The target is ferredoxin from Oceanobacillus.

Target sequence: MYVIVNQDTCIACGNCGANAPKLFGYNEEGLSFVKIDGNTGTKKVKRRLRNDLLYAYEACPSMSIHISKKPFQTDK

Starting minibinder sequence: SLRMMRRRSLEILDMVERRVGGSDPEILRMVRDIRREAEKAGENPSDADMDRILDMIVDVLELEKRRARQ

A model of the two together, with the target as the first chain:
Amino acid sequence: MYVIVNQDTCIACGNCGANAPKLFGYNEEGLSFVKIDGNTGTKKVKRRLRNDLLYAYEACPSMSIHISKKPFQTDK
Amino acid sequence: SLRMMRRRSLEILDMVERRVGGSDPEILRMVRDIRREAEKAGENPSDADMDRILDMIVDVLELEKRRARQ
Repeated sequence: MYVIVNQDTCIACGNCGANAPKLFGYNEEGLSFVKIDGNTGTKKVKRRLRNDLLYAYEACPSMSIHISKKPFQTDK
Repeated sequence: SLRMMRRRSLEILDMVERRVGGSDPEILRMVRDIRREAEKAGENPSDADMDRILDMIVDVLELEKRRARQ
């Protein structure tokens, strides 16, 4: 499964990194982003991280985390 | 740990159930089935148990997402 953060809707609540610290980092504005692929949704999340990912997804107060079985489009 | 993963999976199910409420009985049935799988796996689930449970959770979330657009 793949994941991306919509930084336009992220409210910098801090829950993503607290719930899934190996997946999510924060930029200088405190907005969450996916560390493994630079927030492009192009790298498959490792099986062992899926539990933390789904927990962070459910706990995001602004619903800014998006998941998919297919890669998101690539940004260059 | 696998025990922590089981607990977090149960918390995810609680959040889904609360969000859906009574609006989608198929999703609620799927949540119930996943909860039953977690109980069947017991307090010390194997890697395979957790992998199966997480796959089922993904299926629920994908269905919920599709129905939110209808």

All structures and binding effects described here are computed predictions, and none has been measured.

The first mutant has glutamine in place of the binder's Glu62 and lysine in place of Glu64, both on helix 3, and is expected to be a stronger binder than the starting design. Glu64 sits close to the like-charged target Glu58, whereas Lys64 forms a salt bridge with it. Gln62 trades packing against target Lys69 for contact with target Ile67, including a hydrogen bond to its backbone. Either edit could account for the gain, and both are carried forward.

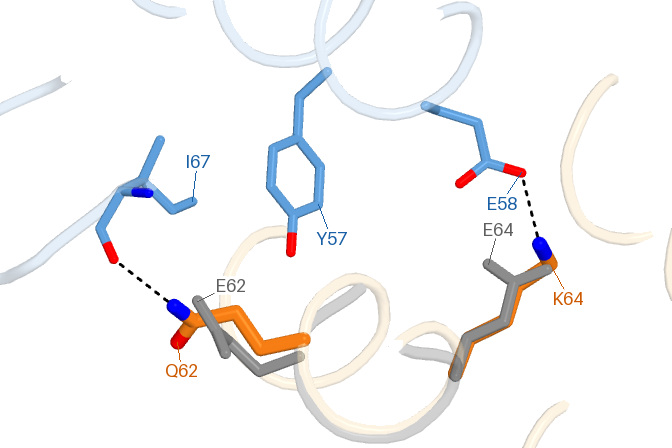
Glutamine in place of Glu62 and lysine in place of Glu64, with old side chains gray, new ones orange, and target Tyr57, Glu58 and Ile67 blue. Dashes in these pictures mark polar contacts in a single prediction; only those that persist from model to model count as bonds in the text.

Glutamine in place of Lys65, on helix 3, is predicted to stabilize the complex greatly. Both side chains lie against target Tyr57 and Met63, but lysine hydrogen-bonds to the backbone of target Met63 and Ile65, while glutamine bonds to the backbone and side chain of Tyr57. A neutral amide, able to both donate and accept hydrogen bonds, may suit this spot better than a charge. Binder Arg69 also gains contact with target Met63. The edit is kept.

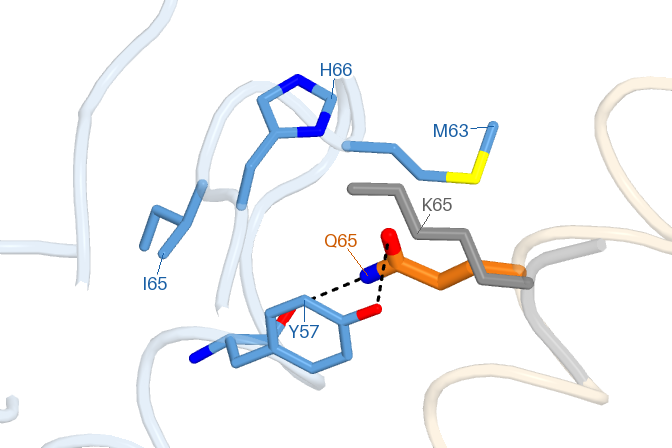
Glutamine in place of Lys65, beside target Tyr57, Met63, Ile65 and His66.

A mutant with valine in place of Ile12, isoleucine in place of Arg19, aspartate in place of Leu61 and asparagine in place of Gln62 is expected to be a much weaker binder than the best design so far. It cannot be placed reliably on the target, so its contacts are unknown. Leu61 normally rests on target Leu54, Tyr57 and Glu58, where a negative charge would plausibly be costly, but the other edits may share the blame.

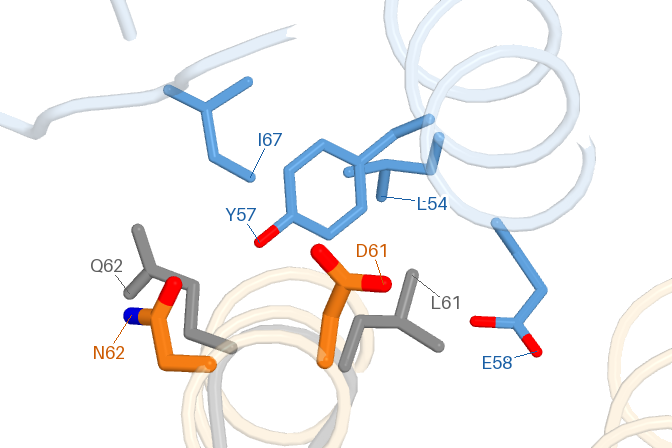
Aspartate in place of Leu61 and asparagine in place of Gln62, overlaid on the earlier pose with target Leu54, Tyr57, Glu58 and Ile67.

Tyrosine in place of binder Leu54, together with histidine in place of Arg69, is predicted to destabilize the complex. The leucine touches only target Arg50, while tyrosine also reaches target Arg47 and Leu54 and hydrogen-bonds to target Asn51. At the end of helix 3, His69 loses the arginine's bond to the target Met63 backbone and only grazes that residue. The tyrosine's wider footprint does not rescue the pair, and neither edit is kept.

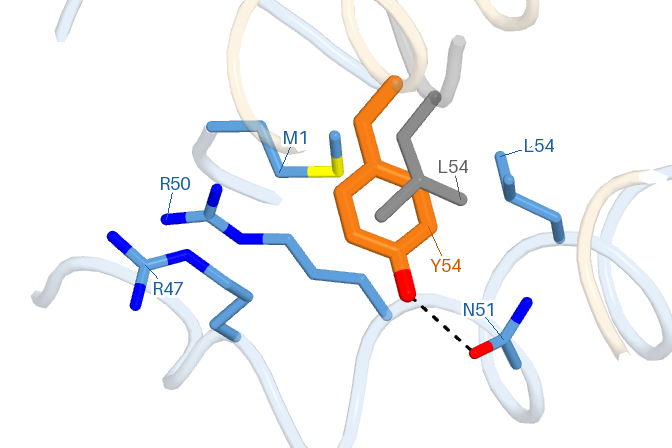
Tyrosine in place of binder Leu54, among target Met1, Arg47, Arg50, Asn51 and Leu54.

With threonine in place of Met5, glutamate in place of Asp51, aspartate in place of Gln62 and glutamate in place of Lys64, the design is expected to be a far weaker binder. Glu51 adds a salt bridge to target Arg50 alongside the one to Arg47. However, Asp62 gives up the bond to the target Ile67 backbone, and Glu64 again faces target Glu58 with a like charge. Undoing those earlier gains probably contributes to the loss.

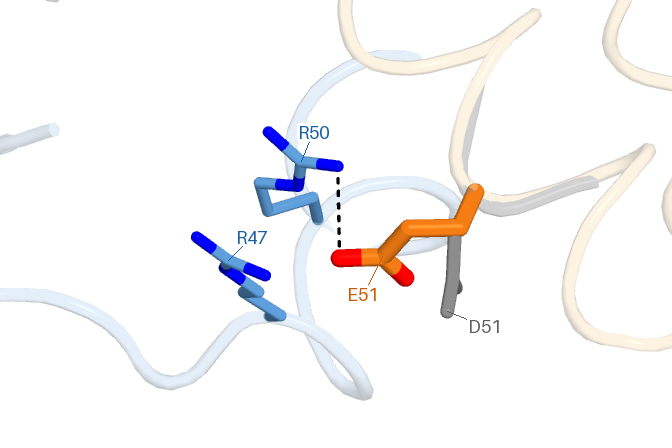
Glutamate in place of Asp51, with target Arg47 and Arg50.

Leucine in place of Ile12 and serine in place of Met50 are together predicted to stabilize the complex. On helix 1, Leu12 keeps the isoleucine's packing against target Leu54 and Tyr55, exchanges target Asn51 for Glu58, and adds a hydrogen bond from its own backbone to Tyr55, as does binder Arg8. Neither residue at binder position 50 touches the target consistently, so leucine is the likelier cause. This mutant becomes the best design so far.

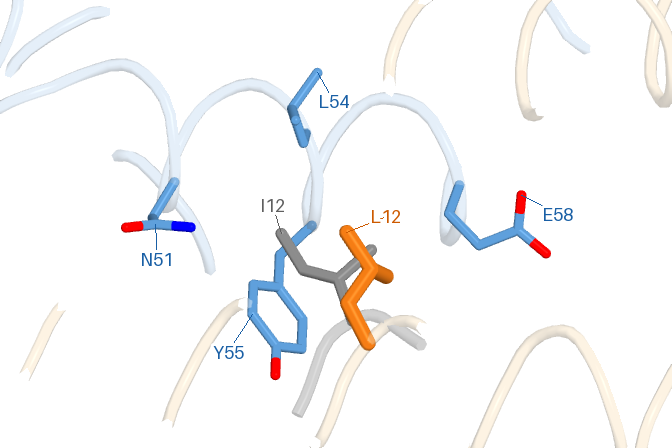
Leucine in place of Ile12, against target Asn51, Leu54, Tyr55 and Glu58.

The mutant with valine in place of Arg69 is expected to be a weaker binder. Valine still touches target Met63, but its side chain cannot make the arginine's hydrogen bond to that residue's backbone. Binder Ala68 also leaves Met63, and binder Arg19 loses its bond to the target Glu58 backbone, so the cost may extend beyond the edited position.

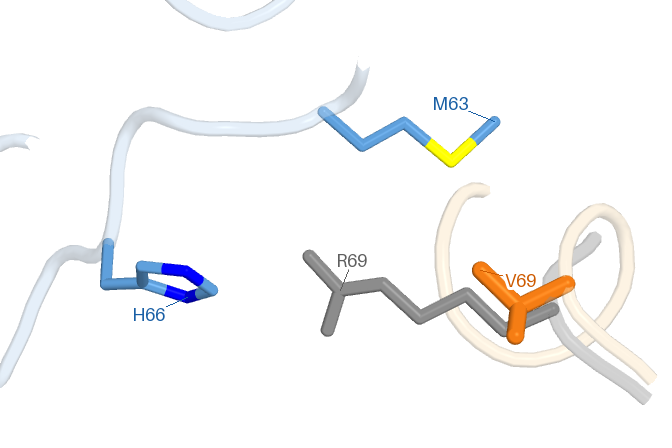
Valine in place of Arg69, near target Met63 and His66.

Arginine in place of Gln65 is predicted to destabilize the complex severely. The local contacts do not explain this, since arginine retains those of glutamine and adds a bond to the target Ile65 backbone. On helix 1, though, the backbones of Arg8 and Leu12 lose their bonds to target Tyr55. A long, positive side chain may seat the binder less well, which would also fit the result for lysine here.

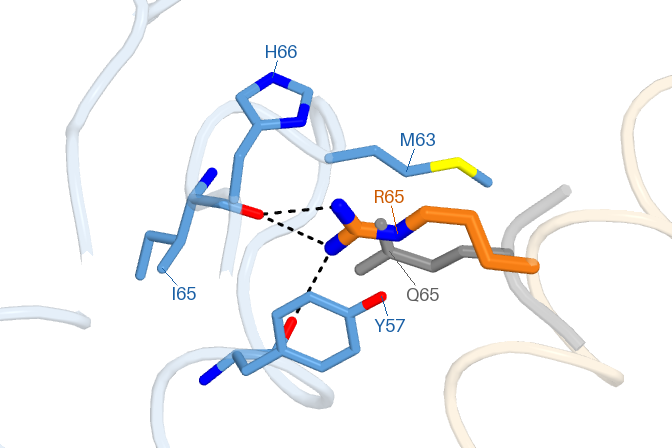
Arginine in place of Gln65, with target Tyr57, Met63, Ile65 and His66.

Aspartate in place of Glu11, on helix 1, leaves the predicted stability essentially unchanged. Either acid only brushes target Tyr55, so shortening the side chain presumably has little to disturb. The best design so far retains Glu11.

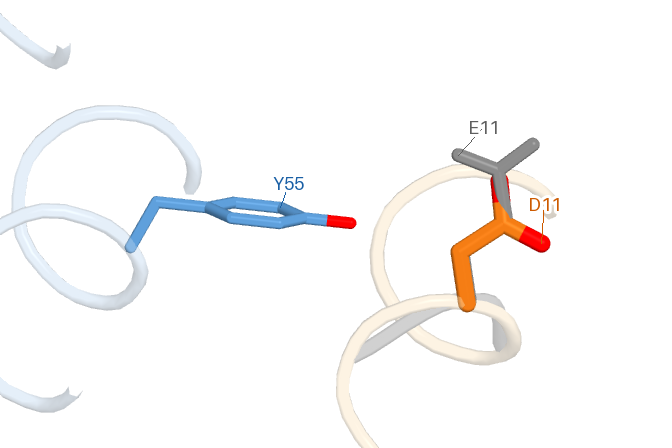
Aspartate in place of Glu11, next to target Tyr55.

Combining glutamine in place of Lys64 with methionine in place of Gln65 is expected to give a weaker binder. The salt bridge to target Glu58 becomes a hydrogen bond, and Met65 lies against target Tyr57 and Met63 without the glutamine's bonds to Tyr57. Helix 1 also loses its backbone bonds to target Tyr55. Both edits give up polar interactions, so either could be responsible.

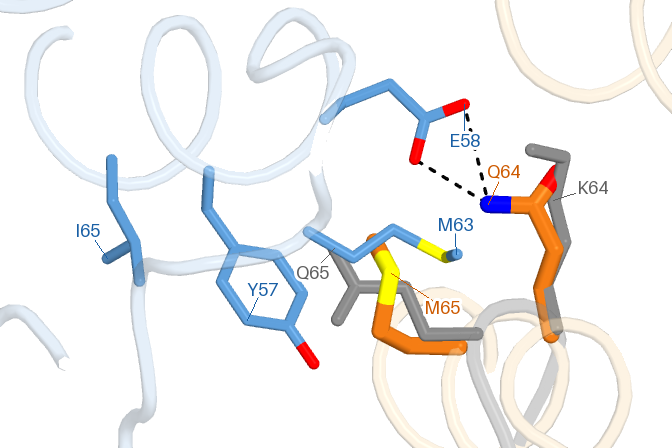
Glutamine in place of Lys64 and methionine in place of Gln65, with target Tyr57, Glu58, Met63 and Ile65.

The next mutant carries glutamate in place of Asp47, asparagine in place of Asp55, proline in place of Asp59 and glutamate in place of Gln62, a set predicted to destabilize the complex greatly. Asn55 gains a hydrogen bond to target Arg50, but Glu47 loses the salt bridge to target Arg47, and Glu62 loses the bond to the target Ile67 backbone. Proline, which lacks a backbone amide hydrogen, may also distort helix 3.

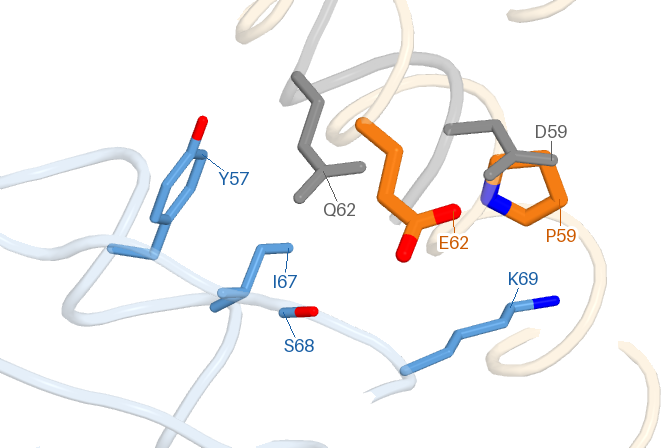
Proline in place of Asp59 and glutamate in place of Gln62, near target Tyr57, Ile67, Ser68 and Lys69.

A mutant with aspartate in place of Glu11, arginine in place of Ser50, aspartate in place of Leu54 and alanine in place of Arg69 is expected to be a stronger binder. Binder Asp54 keeps the leucine's contact with target Arg50 and adds a salt bridge, while the binder's new Arg50 reaches target Arg47. Ala69 lets go of target Met63. Better charge pairing may outweigh that loss, although the gain cannot be assigned to one edit. All four are carried forward.

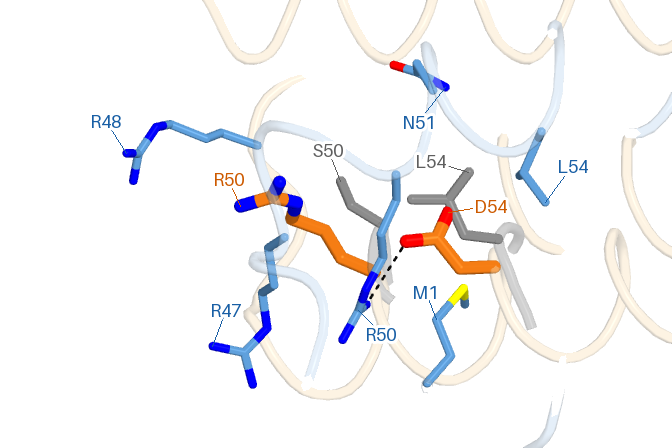
Arginine in place of Ser50 and aspartate in place of binder Leu54, with target residues including Arg47, Arg48 and Arg50.

Serine in place of Gln62, paired with arginine in place of Lys64, is predicted to destabilize the complex sharply. Arg64 preserves the salt bridge to target Glu58, but Ser62 seems too short to reach the target Ile67 backbone and merely skims target Tyr57. That missing bond is a plausible cause, as is the loss of the helix 1 backbone bonds to target Tyr55.

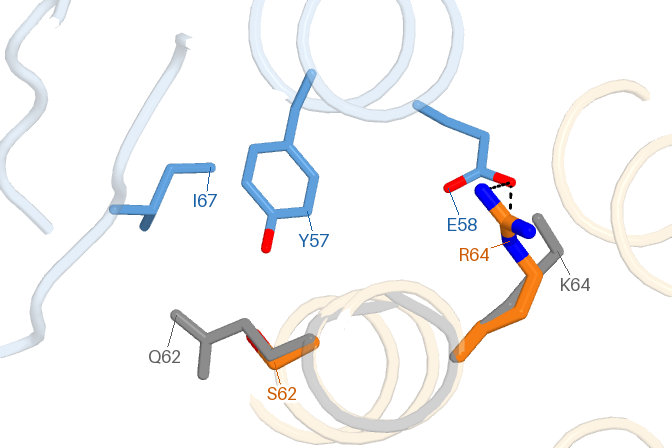
Serine in place of Gln62 and arginine in place of Lys64, beside target Tyr57, Glu58 and Ile67.

Valine in place of Arg8, threonine in place of Asp54, asparagine in place of Gln62 and isoleucine in place of Gln65 are expected to make a much weaker binder. Val8 loses the arginine's hold on target Asn51, Asp52 and Tyr55. Thr54 touches target Arg50 without a salt bridge, and Ile65 touches target Tyr57 without a hydrogen bond. Asn62 still bonds to the target Ile67 backbone and adds a bond to Tyr57, so the other edits look more suspect.

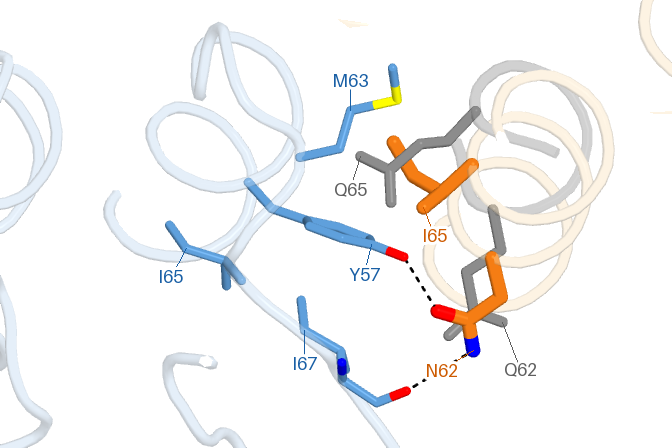
Asparagine in place of Gln62 and isoleucine in place of Gln65, with target Tyr57, Met63, Ile65 and Ile67.

With serine in place of Arg8 and glutamate in place of Asp47, the complex is predicted to be destabilized. Ser8 keeps its backbone bond to target Tyr55 but lacks the arginine's salt bridge to target Asp52 and its packing against target Asn51 and Tyr55. Binder Arg7 picks up bonds to target Asn19 and Asn51, apparently too little to compensate. Glu47 holds on to target Arg47 this time, which points toward position 8 as the cause.

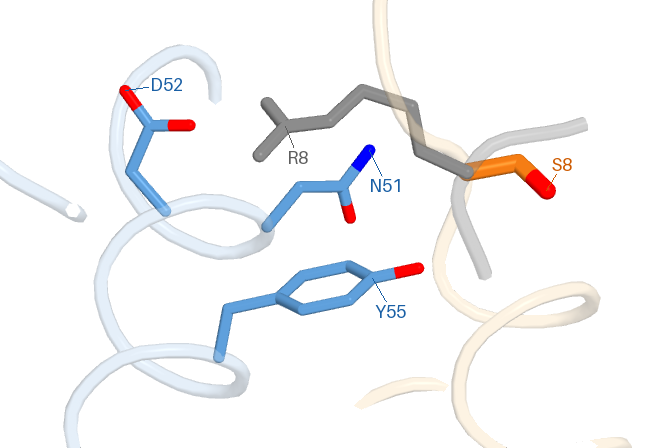
Serine in place of Arg8, facing target Asn51, Asp52 and Tyr55.

Isoleucine in place of Leu12 is expected to yield a far weaker binder. It still rests on target Leu54 and Tyr55 but no longer reaches target Glu58, and the backbone bonds from binder positions 8 and 12 to Tyr55 disappear. Branching next to the backbone may keep helix 1 from settling against that tyrosine. This reversal supports leucine as the source of the earlier gain made alongside Ser50.

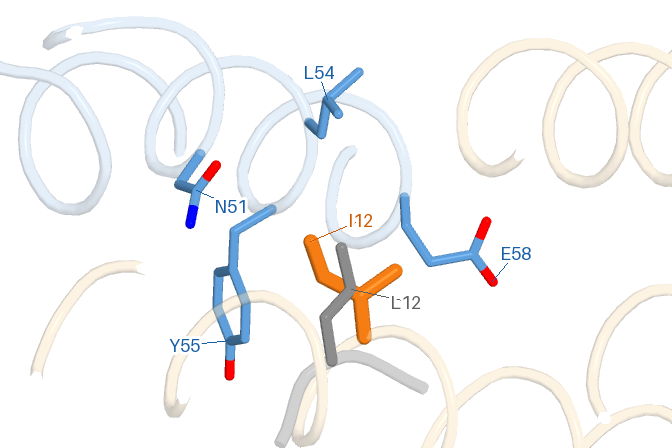
Isoleucine in place of Leu12, with target Asn51, Leu54, Tyr55 and Glu58.

Histidine in place of Ser9 and methionine in place of Gln65 are predicted to destabilize the complex greatly. His9 maintains the serine's hydrogen bond to target Asn51 and adds packing there, while Met65 stays against target Tyr57 and Met63 but loses the bond to Tyr57. Binder Met5 also parts from target Arg48. The missing amide fits the other results at position 65, though the histidine's bulk may matter too.

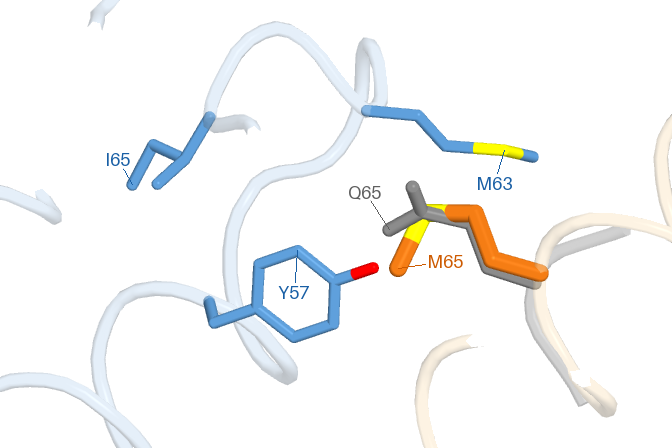
Methionine in place of Gln65, against target Tyr57, Met63 and Ile65.

The best design overall is the mutant that introduces Asp11, Arg50, Asp54 and Ala69 on top of Leu12, Gln62, Lys64 and Gln65. It is expected to be a much stronger binder than the starting design, and its interface is modelled with confidence.

Final sequence: SLRMMRRRSLDLLDMVERRVGGSDPEILRMVRDIRREAEKAGENPSDADRDRIDDMIVDVLQLKQRRAAQ

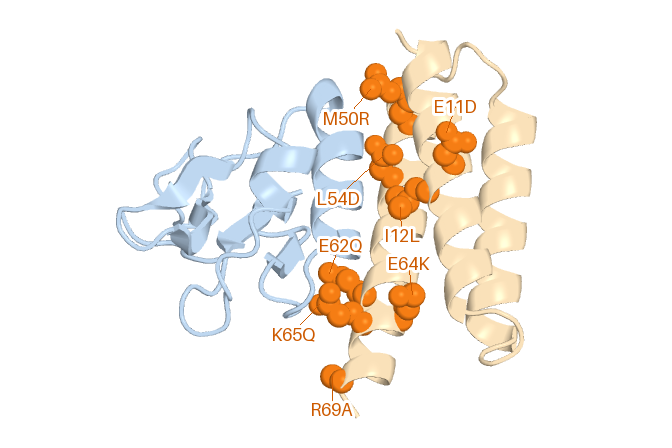
The whole final complex, with the target pale blue, the binder pale orange and side chains that differ from the start as orange spheres.

Against this target, the predictions favor a hydrophobic center bordered by matched charges and neutral amides. Binder Leu12, Met15, Ile57 and Leu61 cover target Leu54, Tyr55 and Tyr57, and binder Val58 meets target Met1 and Ile67. The clearest preferences, each isolated by a single edit, are leucine over isoleucine at binder position 12 and glutamine over lysine or arginine at position 65, where it hydrogen-bonds to target Tyr57.

Combined edits suggest the rest. They favor Gln62 for the target Ile67 backbone, positive Arg8 and Lys64 for target Asp52 and Glu58, and aspartates at binder positions 47, 51 and 54 for target Arg47 and Arg50. Binder position 11 accepts either acid. Arg69 is preferred to valine, although alanine is tolerated there alongside other edits.

The predictions argue against β-branched residues at binder position 12 and long positive or purely hydrophobic ones at 65. More tentatively, they disfavor acids at 61, 62 or 64, small residues at 8, and proline within helix 3.